# Shaping a minibinder against Cmr5

Our target is Cmr5, a protein associated with the type III-B CRISPR/RAMP module, from a Mycoplasmataceae bacterium. The site is mostly helical, with aromatic and aliphatic side chains interspersed with charged ones.

Here is the target: MSILKAFTGHLMEFAKEIKRVFPEDADLRTGYIFLEGLVKINPKSVILGWKECVNDLYKDQILEGNLDYFINKDYNSDLEGSQNKGKLLKTIDAFRERVRNMGEENKKKSMKYVQNLTKLCSMYFQNNKV

And here is the starting binder, 79 residues with three helices: NEYSASMSDDQKERFLQIIAEKLKKDREETGDDDDDEREEELLSFARAFLEAIDSGGSGSDRTVYRSRFRAFLFLFLLL

A model of the two together, with the target as the first chain:
């Protein structure tokens, strides 16, 4: 199994688990639909986006298991110049509320998924260095 | 190149077709009449995302791509 297939498979498992925890959340259903489409058509764009938006910025915090860092982070400055910044902030607020409403076991599970995805992403791009 | 996520025109159309099909199936299963606005927002986001991929390669276009991908990740990373 390639690193890319391991990454996209694990990401889809993570998304399915979140959707299971919040089965009535319509935003999760539509977000899941987007993810399915992108993984199916262009899985390289998914792992590259993870590198640029997660690994390059937050790898150390993720590997330390610092979920509170992400729940409490101010994303205002990170979204400067973004199209539809107001809507993005509402999406982030809705997500944070979902995370706050998770039990501790689901929070630990979610962080573990994110850590594994980050490690797989790092492995994928190491072979292209030099 | 490993830092490129380019898509052909056929891939872009198939991507949007897959999303539209899945939205239609989701509406049939839930029967939720107030999903129209949400569906249009997803399709609009998907089109903007595809534009960002095409524009990737310059610094300012790269910033837009990162912002759109980060928004997508907030549906799942911090879910």
């Amino acid at each position: 199994m390639s690193i890319l297939k391991a990454f996209t498979g694990h990401l889809m498992e993570f998304a399915k688990e979140i959707k299971r925890v919040f089965p009535e959340d319509a935003d999760l259903r539509t977000g899941y639909i987007f993810l399915e489409g992108l993984v199916k058509i262009n899985p390289k764009s998914v792992i590259l986006g993870w590198k640029e938006c997660v690994n390059d910025l937050y790898k150390d915090q993720i590997l330390e298991g610092n979920l509170d860092y992400f729940i409490n982070k101010d994303y205002n400055s990170d979204l400067e110049g973004s199209q539809n910044k107001g809507k993005l902030l509402k999406t982030i607020d809705a997500f944070r509320e979902r995370v706050r409403n998770m039990g501790e076991e689901n929070k630990k599970k979610s962080m573990k998924y994110v850590q594994n995805l980050t490690k797989l992403c790092s492995m994928y791009f190491q072979n292209n260095k030099v | 190149n490993e830092y490129s996520a380019s898509m052909s025109d056929d891939q872009k159309e198939r991507f949007l077709q897959i999303i539209a099909e899945k939205l239609k199936k989701d509406r049939e299963e839930t029967g939720d009449d107030d999903d129209d606005e949400r569906e249009e927002e997803l399709l609009s986001f998907a089109r903007a995302f595809l534009e960002a991929i095409d524009s990737g390669g310059s610094g300012s276009d790269r910033t837009v791509y990162r912002s759109r991908f980060r928004a997508f990740l907030f549906l799942f990373l911090l879910l």

Every structure and binding outcome here is computed, and nothing has been measured. Each design builds on the best design so far and is compared with it. Replacements always refer to the binder.

## The N-terminal loop and helix 3

We begin with N1S + A71E. N1 has no steady partner, while A71, in helix 3, rests on target L88. The predicted outcome for binding is an improvement, so both replacements stay. S1 only brushes target K44, whereas E71 keeps L88 and hydrogen-bonds to target N84. That bond may help, though the two effects can't be separated.

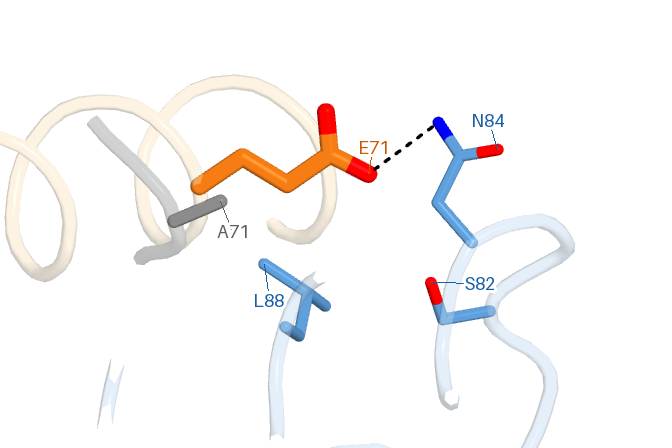
A71E beside target S82, N84 and L88, with the old side chain gray, the new one orange and target residues blue. Only one of the repeated predictions is pictured each time, with dashes for its possible hydrogen bonds; the text counts only contacts that most of the models share.

Now take A5L + F49A. A5 touches target S45 and makes a backbone hydrogen bond to N42; F49, in helix 2, lies against target F34 and L38. The binder is expected to grip far more loosely, and we discard the pair. No reliable pose emerges, so we can't read new contacts. Removing a ring from a hydrophobic patch is a plausible cause.

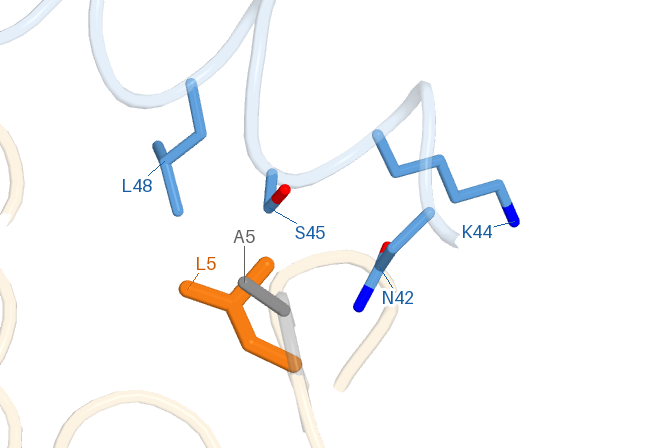
A5L with target N42, K44, S45 and L48.

A5W + L73I revisits the alanine by target N42 and S45, along with a helix 3 leucine resting on target W50. Predicted binding decreases. W5 spreads over target S45, L48 and G49 but lacks the backbone bond, I73 hardly reaches W50, and binder E2 leaves target Y124 and N128. Either replacement could be responsible, and neither stays.

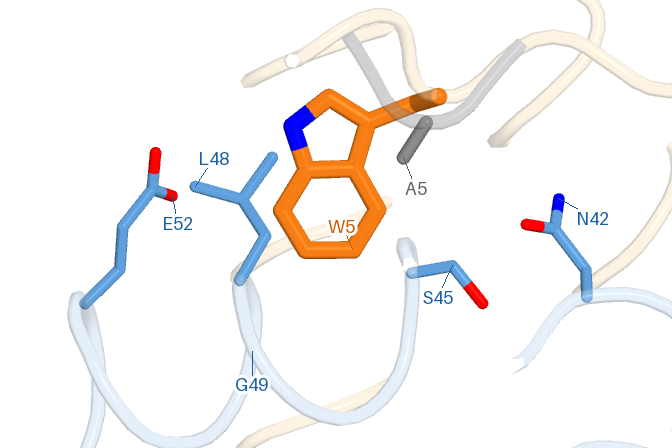
A5W with target N42, S45, L48, G49 and E52.

## Helices 1 and 2

Here is a single replacement, L42T, where the leucine covers target T30, I33 and F34. The predicted outcome is a decline, so leucine stays. Threonine just grazes T30, and binder E2 again loses its partners. The shorter, more polar side chain probably leaves this greasy surface poorly covered.

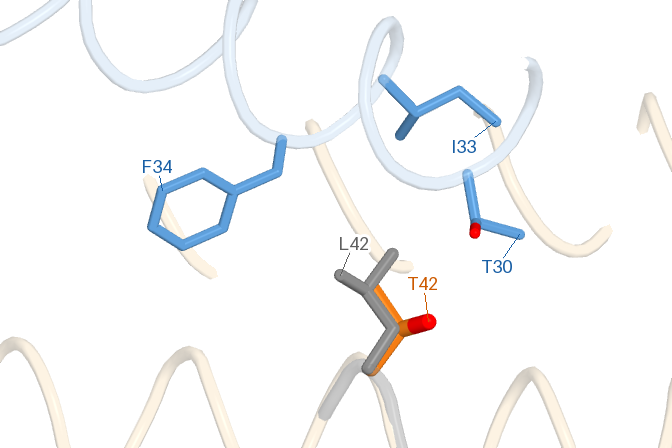
L42T with target T30, I33 and F34.

R14A removes a helix 1 arginine that touches target I41 and sits near the like charge of K40. The modelled grip is about as tight as before, and we keep arginine. Alanine scarcely meets I41. Perhaps lost packing offsets the relief from repulsion, or perhaps neither matters much.

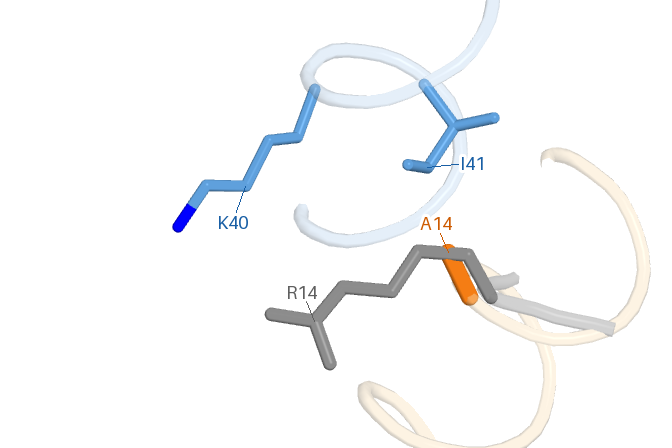
R14A with target K40 and I41.

What about A46T, at an alanine facing target F34? We see essentially no change in predicted binding, and leave it behind. Threonine touches the same ring, suggesting room for a slightly larger residue but little reward.

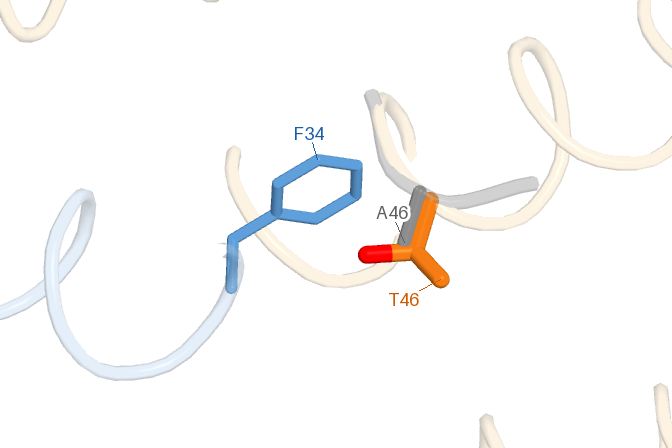
A46T with target F34.

## Helix 3 and the chain ends

The next design is E2H + R14F + R70Y + F72Y. E2 hydrogen-bonds to target Y124 and touches N128, and R14 leans on target I41. R70 hydrogen-bonds to target C53 and Y58 and forms a salt bridge with D78, while F72 lies on target F34 and L35.

The predicted outcome is a steep decline, and we reject all four. The pose shifts: H2 has no steady partner, F14 keeps target I41, Y70 lies along target S45, G49 and C53, and Y72 moves to target L88. Losing both the arginine's polar network and the packing at position 72 may explain it.

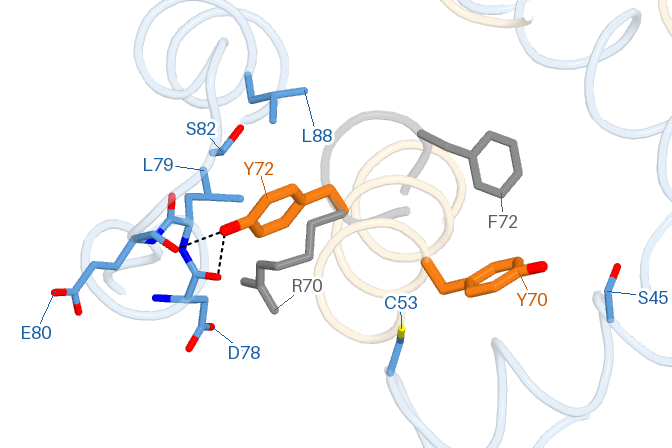
R70Y and F72Y with target S45, C53, D78 and L88, the old binder laid onto the new pose.

Consider F45L + F69L + L78Q + L79F. F45 touches target F34, and F69 covers target V46, G49 and C53. In the tail, L78 meets target F95, and L79 meets target W50, V54, F70 and V114.

This binder is expected to hold much more loosely, and is dropped. L45 and Q78 keep their partners, but L69 retains only target G49, and F79 settles among target L67, F95, V99 and V114. Thinner coverage at 69 or a rearranged tail could each contribute.

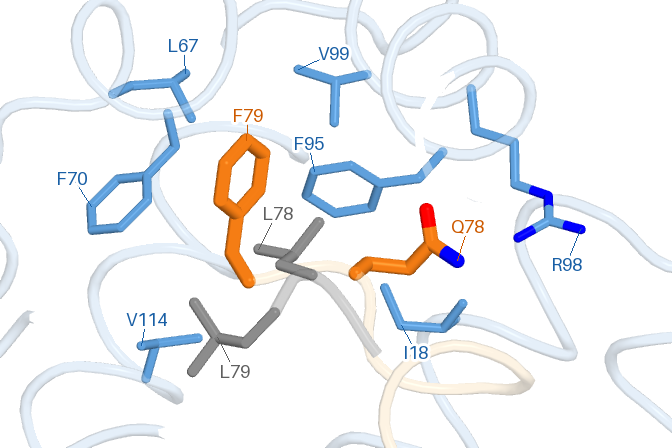
L79F and L78Q with target L67, F70, F95, V99 and V114, the old binder laid onto the new pose.

S1E + F69Y alters the serine brushing target K44 and the ring over target V46, G49 and C53. Predicted binding falls, so we keep neither. E1 finds no steady partner, and binder E2 leaves target Y124 and N128. Y69 actually adds target W50 and a hydrogen bond to the V46 backbone. Burying a hydroxyl has a cost, but these contacts don't settle the cause.

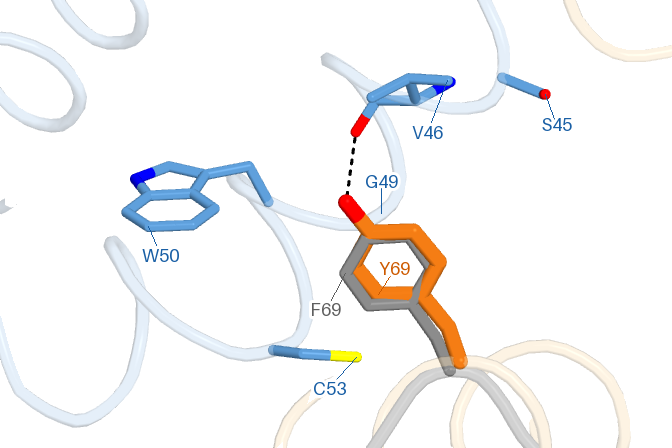
F69Y with target S45, V46, G49, W50 and C53.

With D34Y + L79G, we change a loop aspartate with no steady partner and the leucine against target W50, V54, F70 and V114. The predicted outcome is much the same, and we move on without them. Y34 also finds no partner, while G79 makes a backbone hydrogen bond to target R98. The terminal side chain seems dispensable, well packed though it looks.

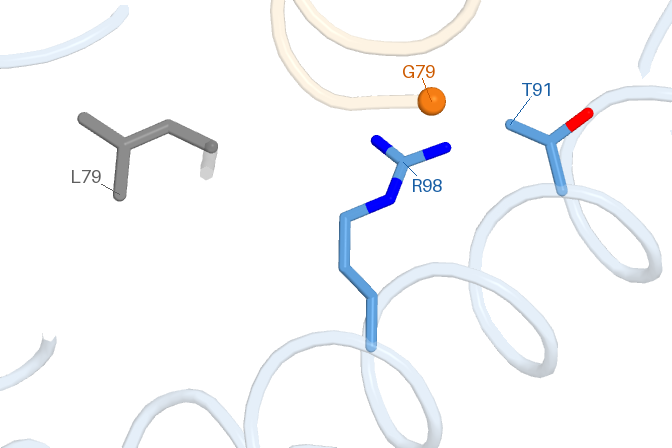
L79G with target T91 and R98, the old binder laid onto the new pose.

Next door, L78P replaces the leucine on target F95. The binder is predicted to grip more tightly, and this becomes the best design so far. Proline keeps F95 and adds a backbone hydrogen bond to target Y75, while binder Y65 gains one to the target G49 backbone. Proline restricts the chain, so it may hold the tail in a shape that suits this nonpolar surface.

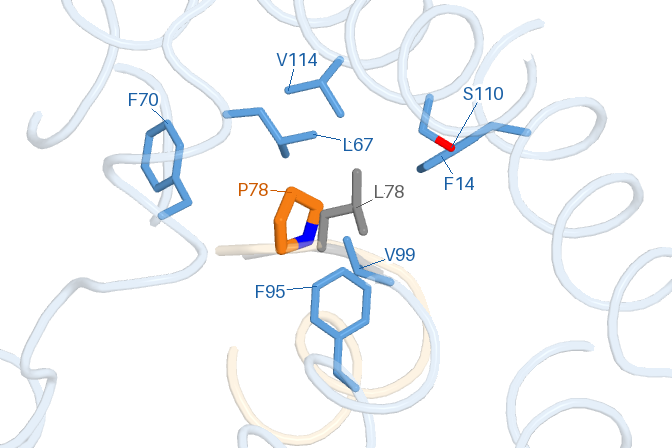
L78P with target F14, L67, F70, F95 and V99.

## Around the hydrophobic patches

A5Q + F49T returns to the alanine by target N42 and S45 and the ring on target F34 and L38. Predicted binding drops sharply, and we discard both. Q5 keeps the alanine's contacts and adds target L48, whereas T49 loses target L38. Both designs lacking F49 fare far worse, which points to that ring, although each also changes position 5.

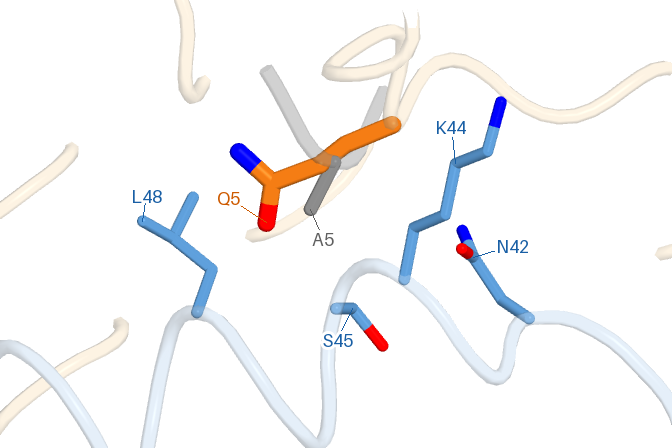
A5Q with target N42, K44, S45 and L48.

L79V shortens the terminal leucine, now touching target V54 and F70. The predicted outcome is no real change, so leucine remains. Valine keeps both partners and adds target Y58, again suggesting a tolerant position.

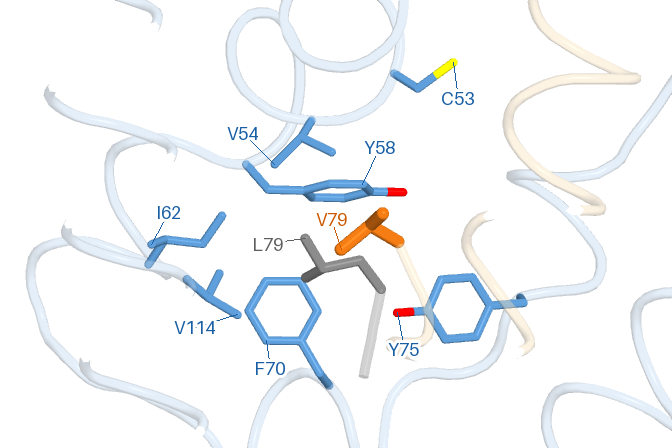
L79V with target V54, Y58 and F70.

Now for K22R + E71R + F72S + L75I. K22 touches target I33 and pairs with E36, E71 rests on target L88, F72 covers target F34 and L35, and L75 makes a backbone hydrogen bond to target R98.

The modelled grip loosens, and none is kept. R22 preserves the salt bridge, and I75 preserves the backbone bond while adding target L28. But R71 puts a positive charge beside target K87, and S72 loses target L35. Repulsion and lost packing are both reasonable suspects.

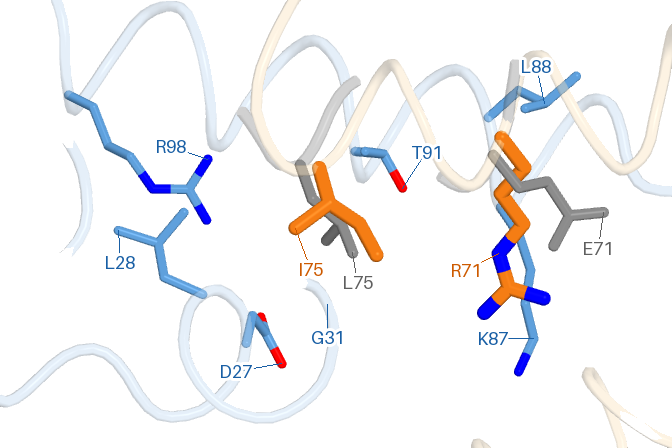
L75I and E71R with target L28, K87, L88 and R98.

R14Q takes the charge off the arginine on target I41. Predicted binding stays level, and we don't adopt it. Glutamine still touches I41; as with alanine, the charge here seems to matter little.

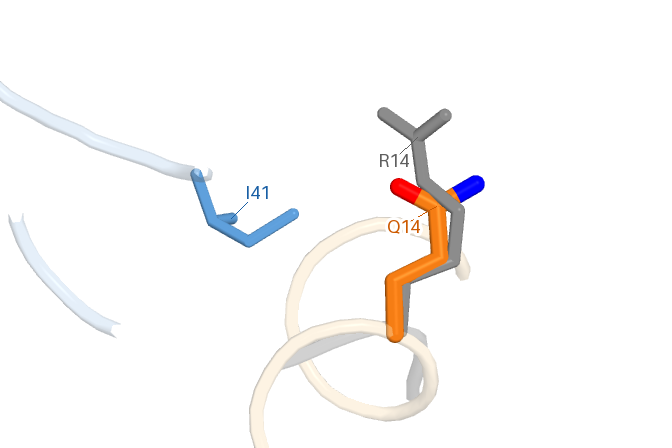
R14Q with target I41.

Then comes E2P, at a glutamate that now only skims target K44. The predicted outcome is about the same, so glutamate stays. Proline lies against target Y124, F125 and N128, which suggests that regaining this patch is worth little by itself.

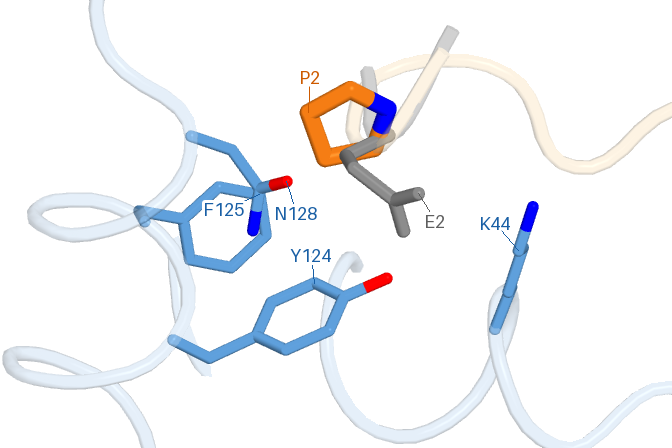
E2P with target K44, Y124, F125 and N128.

F76L changes a helix 3 ring that touches target A15, I18, L28 and G31. The binder is expected to hold about as tightly, and we retain phenylalanine. Leucine keeps target A15 and G31 and trades the others for Y32 and L35, so either hydrophobic shape appears to serve.

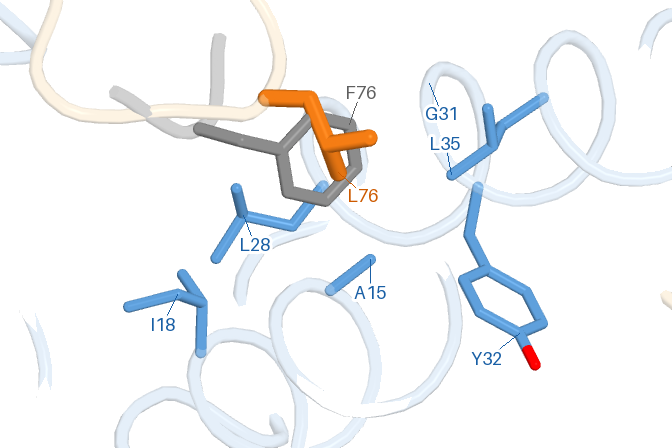
F76L with target A15, I18, L28, G31, Y32 and L35.

Take A5I + I18F + F74A + L79V. A5 sits by target N42 and S45, and I18 touches target K40 and I41. F74 contacts target Y75, L79, L88 and I92, while the binder's L79 meets target V54 and F70.

Predicted binding increases, and all four stay. I5 lies across target K44, S45 and L48, with binder S6 now making the backbone bond to target N42. F18 spans target E36, G37 and K40, A74 touches target T91, and V79 touches target Y58. L79V alone was neutral, so broader coverage at 5 and 18, or less crowding at 74, may be responsible. We can't say which.

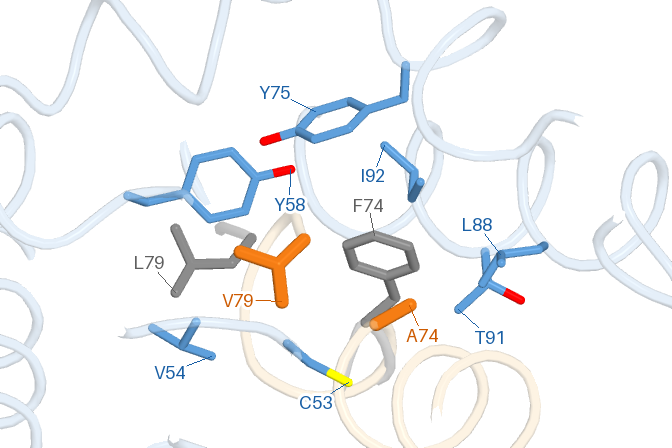
F74A and L79V with target V54, Y58, Y75, L88, T91 and I92.

## The whole interface

That design is the best overall. It carries N1S + A5I + I18F + A71E + F74A + L78P + L79V, has a confidently modelled interface, and is predicted to bind far better than the start.

Its sequence is: SEYSISMSDDQKERFLQFIAEKLKKDREETGDDDDDEREEELLSFARAFLEAIDSGGSGSDRTVYRSRFREFLALFLPV

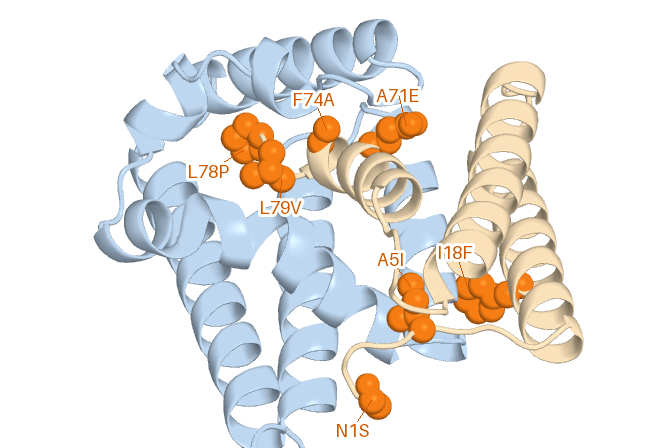
The final complex, with the target pale blue, the binder pale orange and side chains that differ from the start as orange spheres.

So what does this target want? The predictions favor hydrophobic coverage around target F34, supplied by binder F15, L42, F45, F49 and F72, with F69 and L73 covering target V46 through C53. Leucine at 42 has direct support, while the case for phenylalanine at 49, 69 and 72 comes from combined replacements. Around that core, binder K22, D26, R38 and E41 complement target E36, R29, D27 and K87, though their individual worth is untested.

The predictions also favor proline at binder position 78, the only gain isolated to one replacement. Glutamate at 71, isoleucine at 5, phenylalanine at 18 and alanine at 74 are favored as members of groups. Positions 2, 14, 46, 76 and 79 tolerate some substitutions.

They caution against small or polar residues facing the F34 patch and, more tentatively, against a positive charge beside target K87 or tyrosines at binder 69, 70 and 72. And an added contact does not, by itself, mean better predicted binding.